# Mutations in a minibinder against a Haloferax CBS domain-containing protein

The target is a CBS domain-containing protein from Haloferax.

Target sequence: MHVAEIMTEEVATADAKDSLADCARTMLSEGAGSVVVVDGDRPIGIVTESDILRAGIEADEPLSALPVRANMSSPIKWVRPGLSTRVAAEKMREERVKKLVVVEDMEMVGIVTVTDIVFRLSDVAQDIGDVVGLREKWDSDRRFR

Starting binder sequence: PTFEEILEEALDILNHFVSYYQEWIAGTKERGDNAAYYEREYQIILDFKAKLEKALAEVRAAQ

In silico complex, binder last:
Amino acid sequence: MHVAEIMTEEVATADAKDSLADCARTMLSEGAGSVVVVDGDRPIGIVTESDILRAGIEADEPLSALPVRANMSSPIKWVRPGLSTRVAAEKMREERVKKLVVVEDMEMVGIVTVTDIVFRLSDVAQDIGDVVGLREKWDSDRRFR
Amino acid sequence: PTFEEILEEALDILNHFVSYYQEWIAGTKERGDNAAYYEREYQIILDFKAKLEKALAEVRAAQ
């Protein structure tokens, strides 16, 4: 199973010149928990909801006064879409990140997260359970939600 | 790939996340930060792992 099969292709972005307020607006309008910061077309960092909350509390200033570049996680951690999910998971562990930007031919093509991988594995396991008669065991997993 | 091989790969990947969350929770607590959010996600991953281990045992027993 490869990163391209599980990645989210529609990635929320912010410009390197933007404020944290701009990032927060993008997160709300797109339903995203993070925003990839770009300088031109080049991804340079990530801002998460937690980053915004921390910056807002610590700076005691409006989010519109807080620059994204000073408050983003950088450099980006990234993988190619052809990389195996196992190797991507190992990279998330090694780099201590929940998200990797997916890059092909010097262009951002998606984002892959721990959540995407876990849910995809759950879907695959459910399909196997349906074939071998394990469906009732997997239907009970919905109680975790 | 066989059903066994697919489930073995899934379990191996979940084990990476188990290790990752253990390390991340410990690091968060060492910084004096609240790890409760990550501990909740960690428990969800452990519950999935247990169910995958059980499914893998059933597939192996059927072969």

All structures and binding outcomes here are predictions from a computer model, not measurements.

1. The first step makes the mutation E9->Y in helix 1 of the binder, where the glutamate only grazes target M1. The variant ranks far lower than the start, which remains the running best. The model cannot place it reliably on the target, and the marginal contact of E9 does not explain so large a drop.

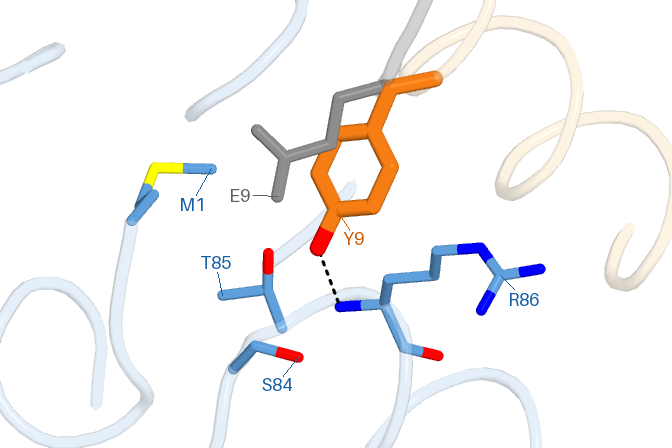
E9->Y near target M1, S84, T85 and R86, with the old side chain in gray, the new one in orange and target residues in blue. In every panel, a dashed line is a polar contact in that particular model; a bond that most other predictions lack is treated as absent in the text.

2. Y20->T replaces a helix 1 tyrosine that lies against target R93 and V97 and hydrogen bonds to the V97 backbone. The mutation is predicted to boost binding and joins the running best. T20 keeps only the contact with target R93, while binder Y21 now meets target V114. The smaller side chain may let its neighbour settle onto that hydrophobic surface.

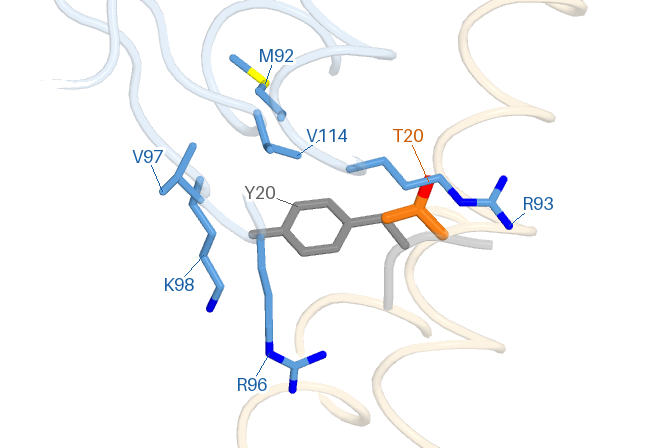
Y20->T with target M92, R93, R96, V97, K98 and V114.

3. I13->D changes a helix 1 isoleucine that nestles among target T85, R86 and L121. The modelled interaction gets much weaker, and I13 stays. No dependable complex emerges. Aspartate could in principle pair with target R86, but losing nonpolar contact and placing a charge beside target L121 probably costs more.

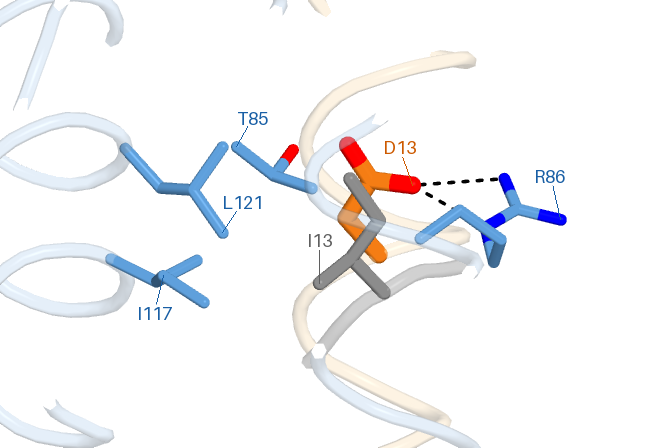
I13->D with target T85, R86, I117 and L121.

4. This step combines F17->Q in helix 1 with E41->I in helix 2. F17 sits among target A89, M92, V114, I117 and V118, and E41 rests against target K98 in a salt bridge. The pair ranks far lower and is discarded. The binder's placement becomes uncertain, plausibly through the loss of hydrophobic packing, the charge pair or both.

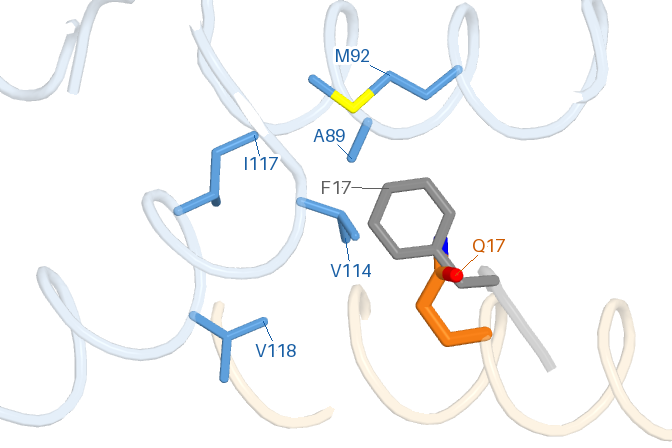
F17->Q with target A89, M92, V114, I117 and V118.

5. Y37->E alters a helix 2 tyrosine that makes only glancing contact with target K98. The modelled interaction gets stronger, and the variant becomes the running best. E37 forms a salt bridge with target K98, and binder I45 gains contact with target V118. Turning a marginal contact into a charge pair is the likely benefit.

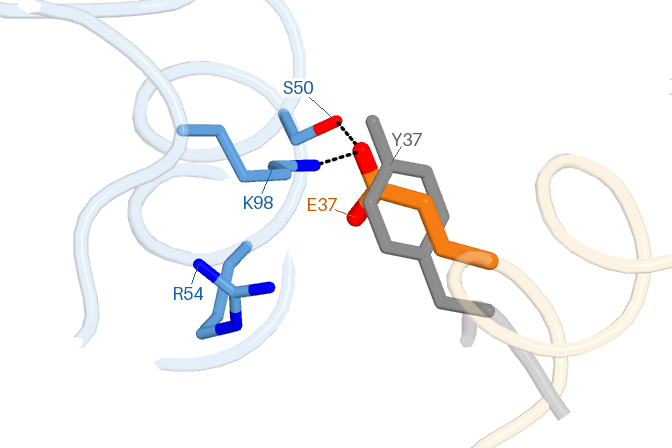
Y37->E with target S50, R54 and K98.

6. F17->M puts a flexible nonpolar chain in place of the ring that contacts target A89, M92, V114, I117 and V118. This is predicted to diminish binding sharply, so F17 is retained. Methionine reaches target V114, I117 and V118 but misses A89 and M92. Binder H16 also loses its hydrogen bond to the target A89 backbone and its contact with target R93. Hydrophobicity alone seems insufficient without the ring's breadth.

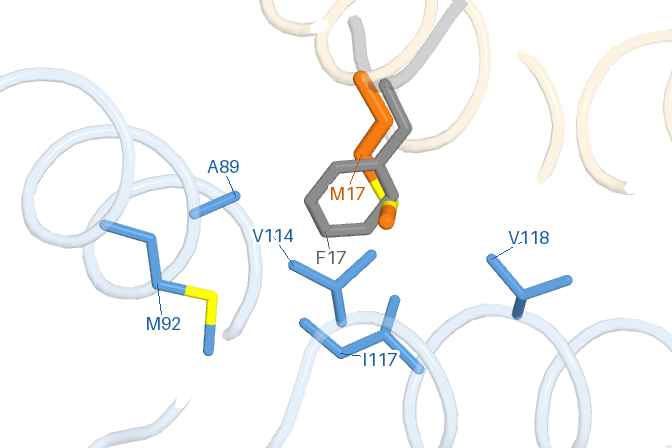
F17->M with target A89, M92, V114, I117 and V118.

7. Y21->I exchanges the helix 1 tyrosine that leans on target V114. The variant falls far below the running best and is dropped. It has no well-defined position on the target. The shorter, beta-branched isoleucine may be unable to reach the surface that the ring covers.

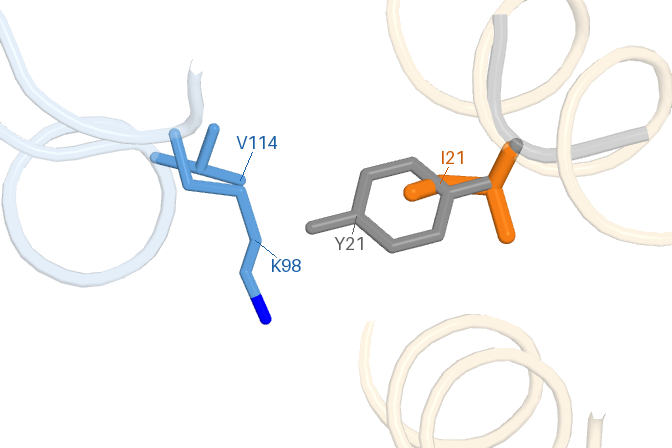
Y21->I with target K98 and V114.

8. Y38->F removes the hydroxyl from a helix 2 ring lying against target K98. Predicted binding is essentially unchanged, and the running best keeps Y38. Phenylalanine makes the same contact, which suggests that the hydroxyl adds little.

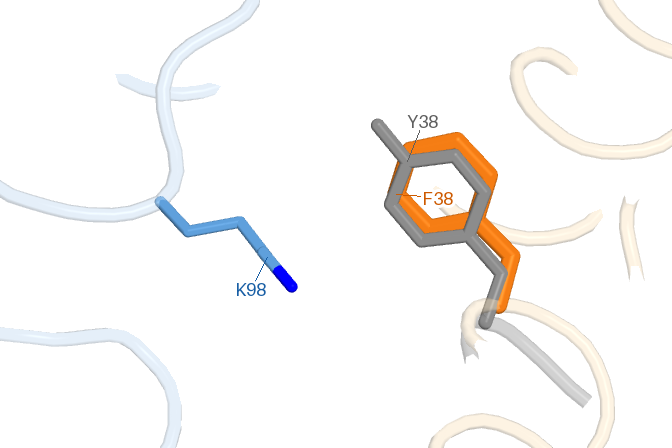
Y38->F with target K98.

9. F17->N introduces a short amide where the ring meets target A89, M92, V114, I117 and V118. The modelled interaction gets far weaker, and the mutation is not kept. The model finds no convincing bound arrangement, probably because asparagine is too small and polar for this hydrophobic pocket.

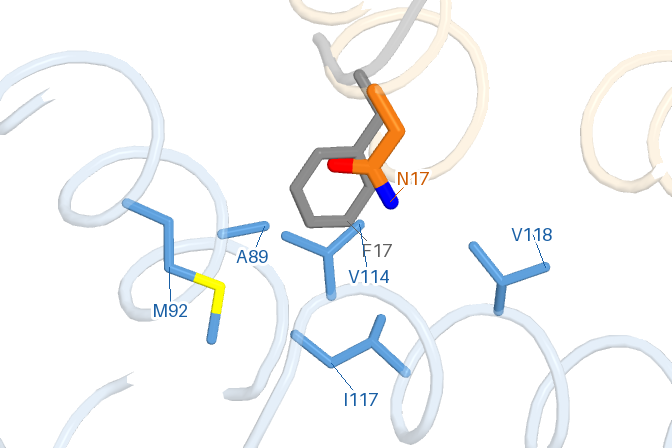
F17->N with target A89, M92, V114, I117 and V118.

10. L52->V and E58->L are made together in helix 2, where L52 touches target A125 and E58 has no lasting target contact. The variant ranks higher, and both mutations are carried forward. V52 still meets target A125, and L58 brushes target G129, V132 and E136. Binder S19 gains a hydrogen bond to target R93, while binder I45 leaves target V118. Removing a negative charge near target E136 may help, but neither mutation can be credited alone.

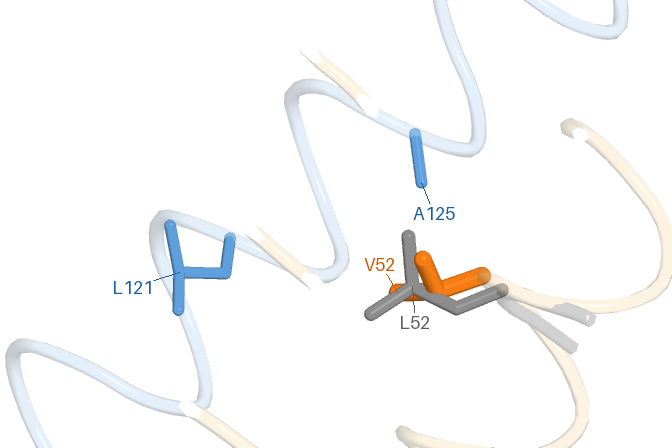
L52->V with target L121 and A125.

11. A10->V and T20->D change helix 1 residues that contact target L121 and R93, respectively. Together they are predicted to diminish binding greatly, and neither is kept. Both contacts persist, D20 adds a salt bridge to target R93, and binder I45 regains target V118. Binder R31 also moves away from the like charge of target R96. However, binder L14 loses target L121, and binder H16 loses its bond to the target A89 backbone. Either mutation may shift helix 1 enough to outweigh the gains.

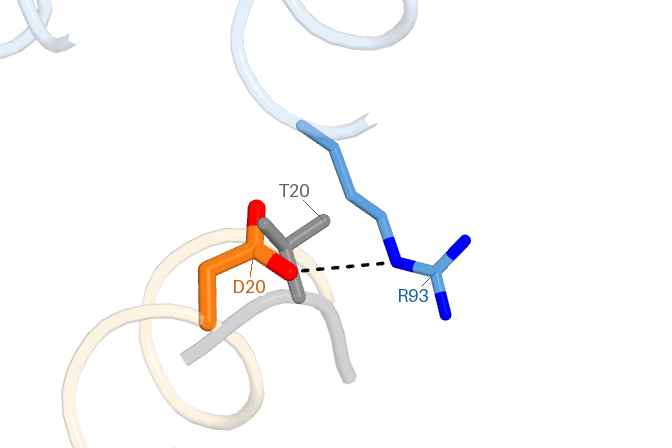
T20->D with target R93.

12. F48->V shrinks a helix 2 residue that covers target V118, F119 and S122. The variant ranks about level with the running best, which retains F48. Valine loses target F119, but binder I45 picks up target V118, and binder K51 contacts and hydrogen bonds to target S122. These neighbours may compensate for the missing ring.

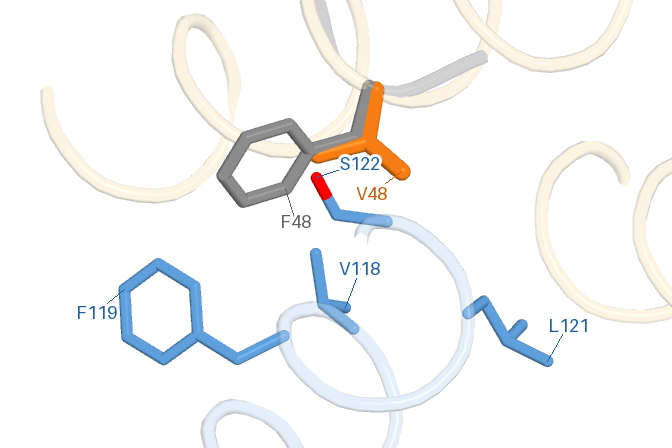
F48->V with target V118, F119, L121 and S122.

13. S19->E and T20->Q alter adjacent helix 1 residues, the first hydrogen bonded to target R93 and the second resting against it. The modelled interaction gets much weaker, and the running best stands. E19 forms a salt bridge with target R93, while Q20 keeps that arginine contact and bonds to the target M92 backbone. Binder W24 gains target V97, and binder R31 is no longer near target R96. These seemingly favorable changes do not explain the loss.

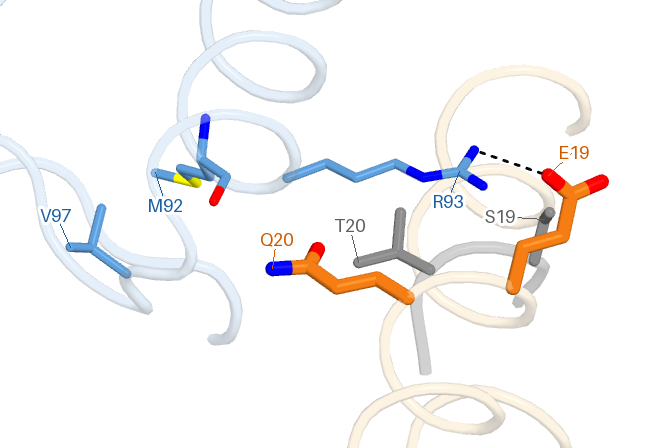
T20->Q and S19->E with target M92, R93 and V97.

14. F17->D places a carboxylate at the position surrounded by target A89, M92, V114, I117 and V118. The variant ranks far lower and is set aside. It yields no trustworthy bound structure. Aspartate would probably leave the pocket underfilled and bury a charge without a partner.

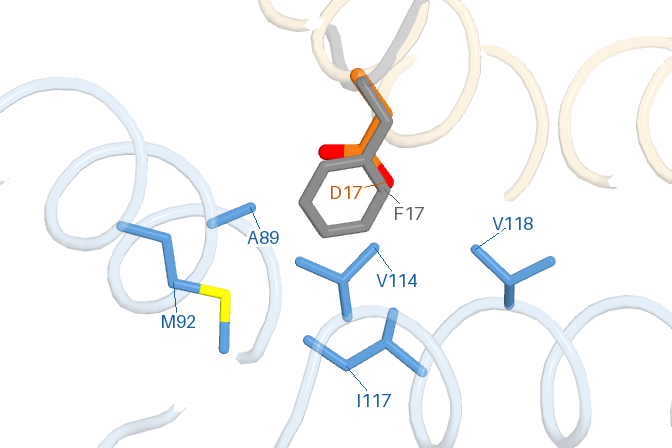
F17->D, laid onto the earlier design's pose, with target A89, M92, V114, I117 and V118.

15. H16->W enlarges a helix 1 residue that lies along target A89, E90 and R93 and hydrogen bonds to the A89 backbone. The modelled interaction holds steady, and H16 stays. Tryptophan preserves all these contacts, perhaps because both side chains offer a flat ring with an NH donor.

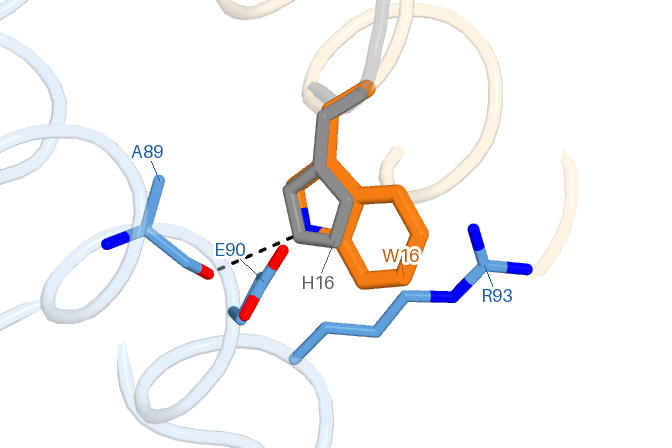
H16->W with target A89, E90 and R93.

16. E23->Q neutralizes a helix 1 glutamate that forms a salt bridge with target R93. The ranking hardly moves, so the running best keeps E23. Glutamine hydrogen bonds to the same arginine, suggesting that a neutral polar partner suffices here.

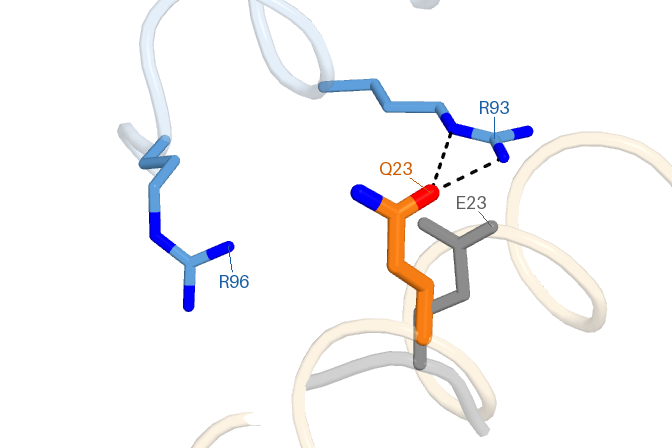
E23->Q with target R93 and R96.

17. F17->M is now made in the background carrying V52 and L58, where the ring still contacts target A89, M92, V114, I117 and V118. It is predicted to diminish binding steeply and is not adopted. Methionine touches only target V114 and I117, which supports the inference from step 6 that it fills the pocket incompletely.

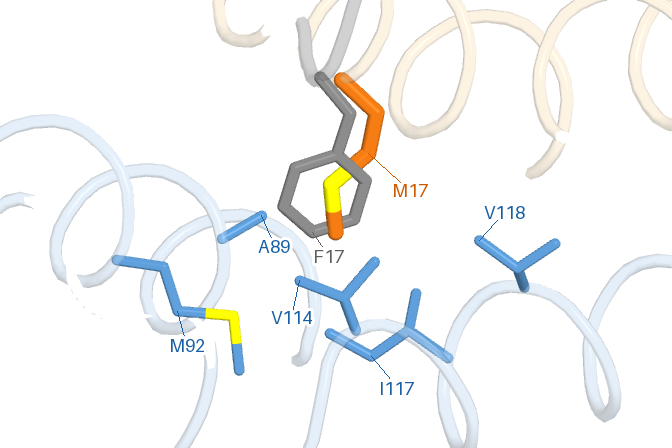
F17->M with target A89, M92, V114, I117 and V118.

18. A61->E changes an alanine near the end of helix 2 that lightly touches target E136. Predicted binding stays about the same, and A61 is kept. The glutamate makes no persistent target contact, so it probably points into solvent, clear of the like charge.

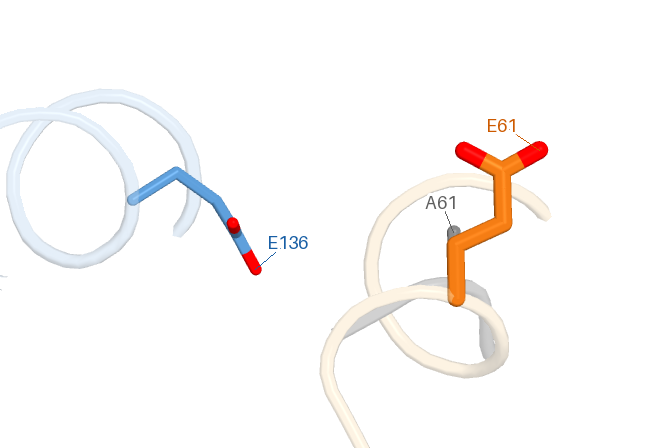
A61->E with target E136.

The overall best design comes from step 10 and carries Y20->T, Y37->E, L52->V and E58->L. It ranks far higher than the start, and its interface is predicted with confidence.

Final binder sequence: PTFEEILEEALDILNHFVSTYQEWIAGTKERGDNAAEYEREYQIILDFKAKVEKALALVRAAQ

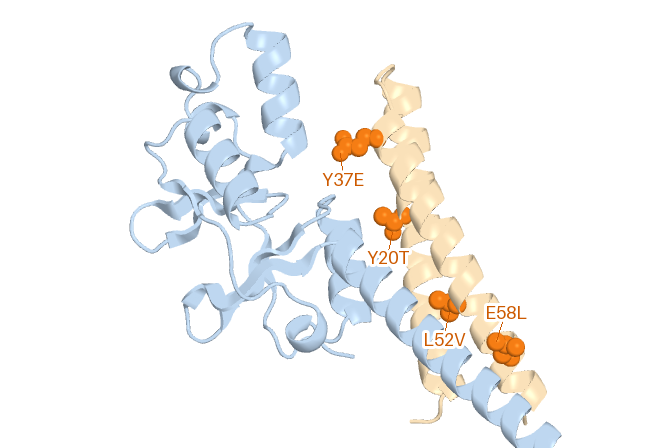
The whole final complex, with the target in pale blue, the binder in pale orange and side chains that differ from the start as orange spheres.

The predictions favor a binder whose first helix presents a closely fitting hydrophobic face. The clearest preference is for phenylalanine at binder position 17, spanning target A89, M92, V114, I117 and V118. A nonpolar I13 against target T85, R86 and L121 and an aromatic Y21 on target V114 also appear important, although each is compared with only one alternative. Binder F3, I6 and L7 extend this face around target I128 but are not varied.

Around that core, the predictions favor acidic residues at binder positions 37 and 41 beside target K98, though only position 37 is tested alone. Near target R93, they prefer threonine to tyrosine at binder position 20. Binder V52 and L58 are favored as a pair. The binder tolerates H or W at 16, E or Q at 23, Y or F at 38, F or V at 48, and A or E at 61.

The predictions argue against methionine or polar residues at binder position 17, aspartate at 13, isoleucine at 21 and tyrosine at 9. They also disfavor V10 with D20 and E19 with Q20, even though each pair adds a salt bridge to target R93.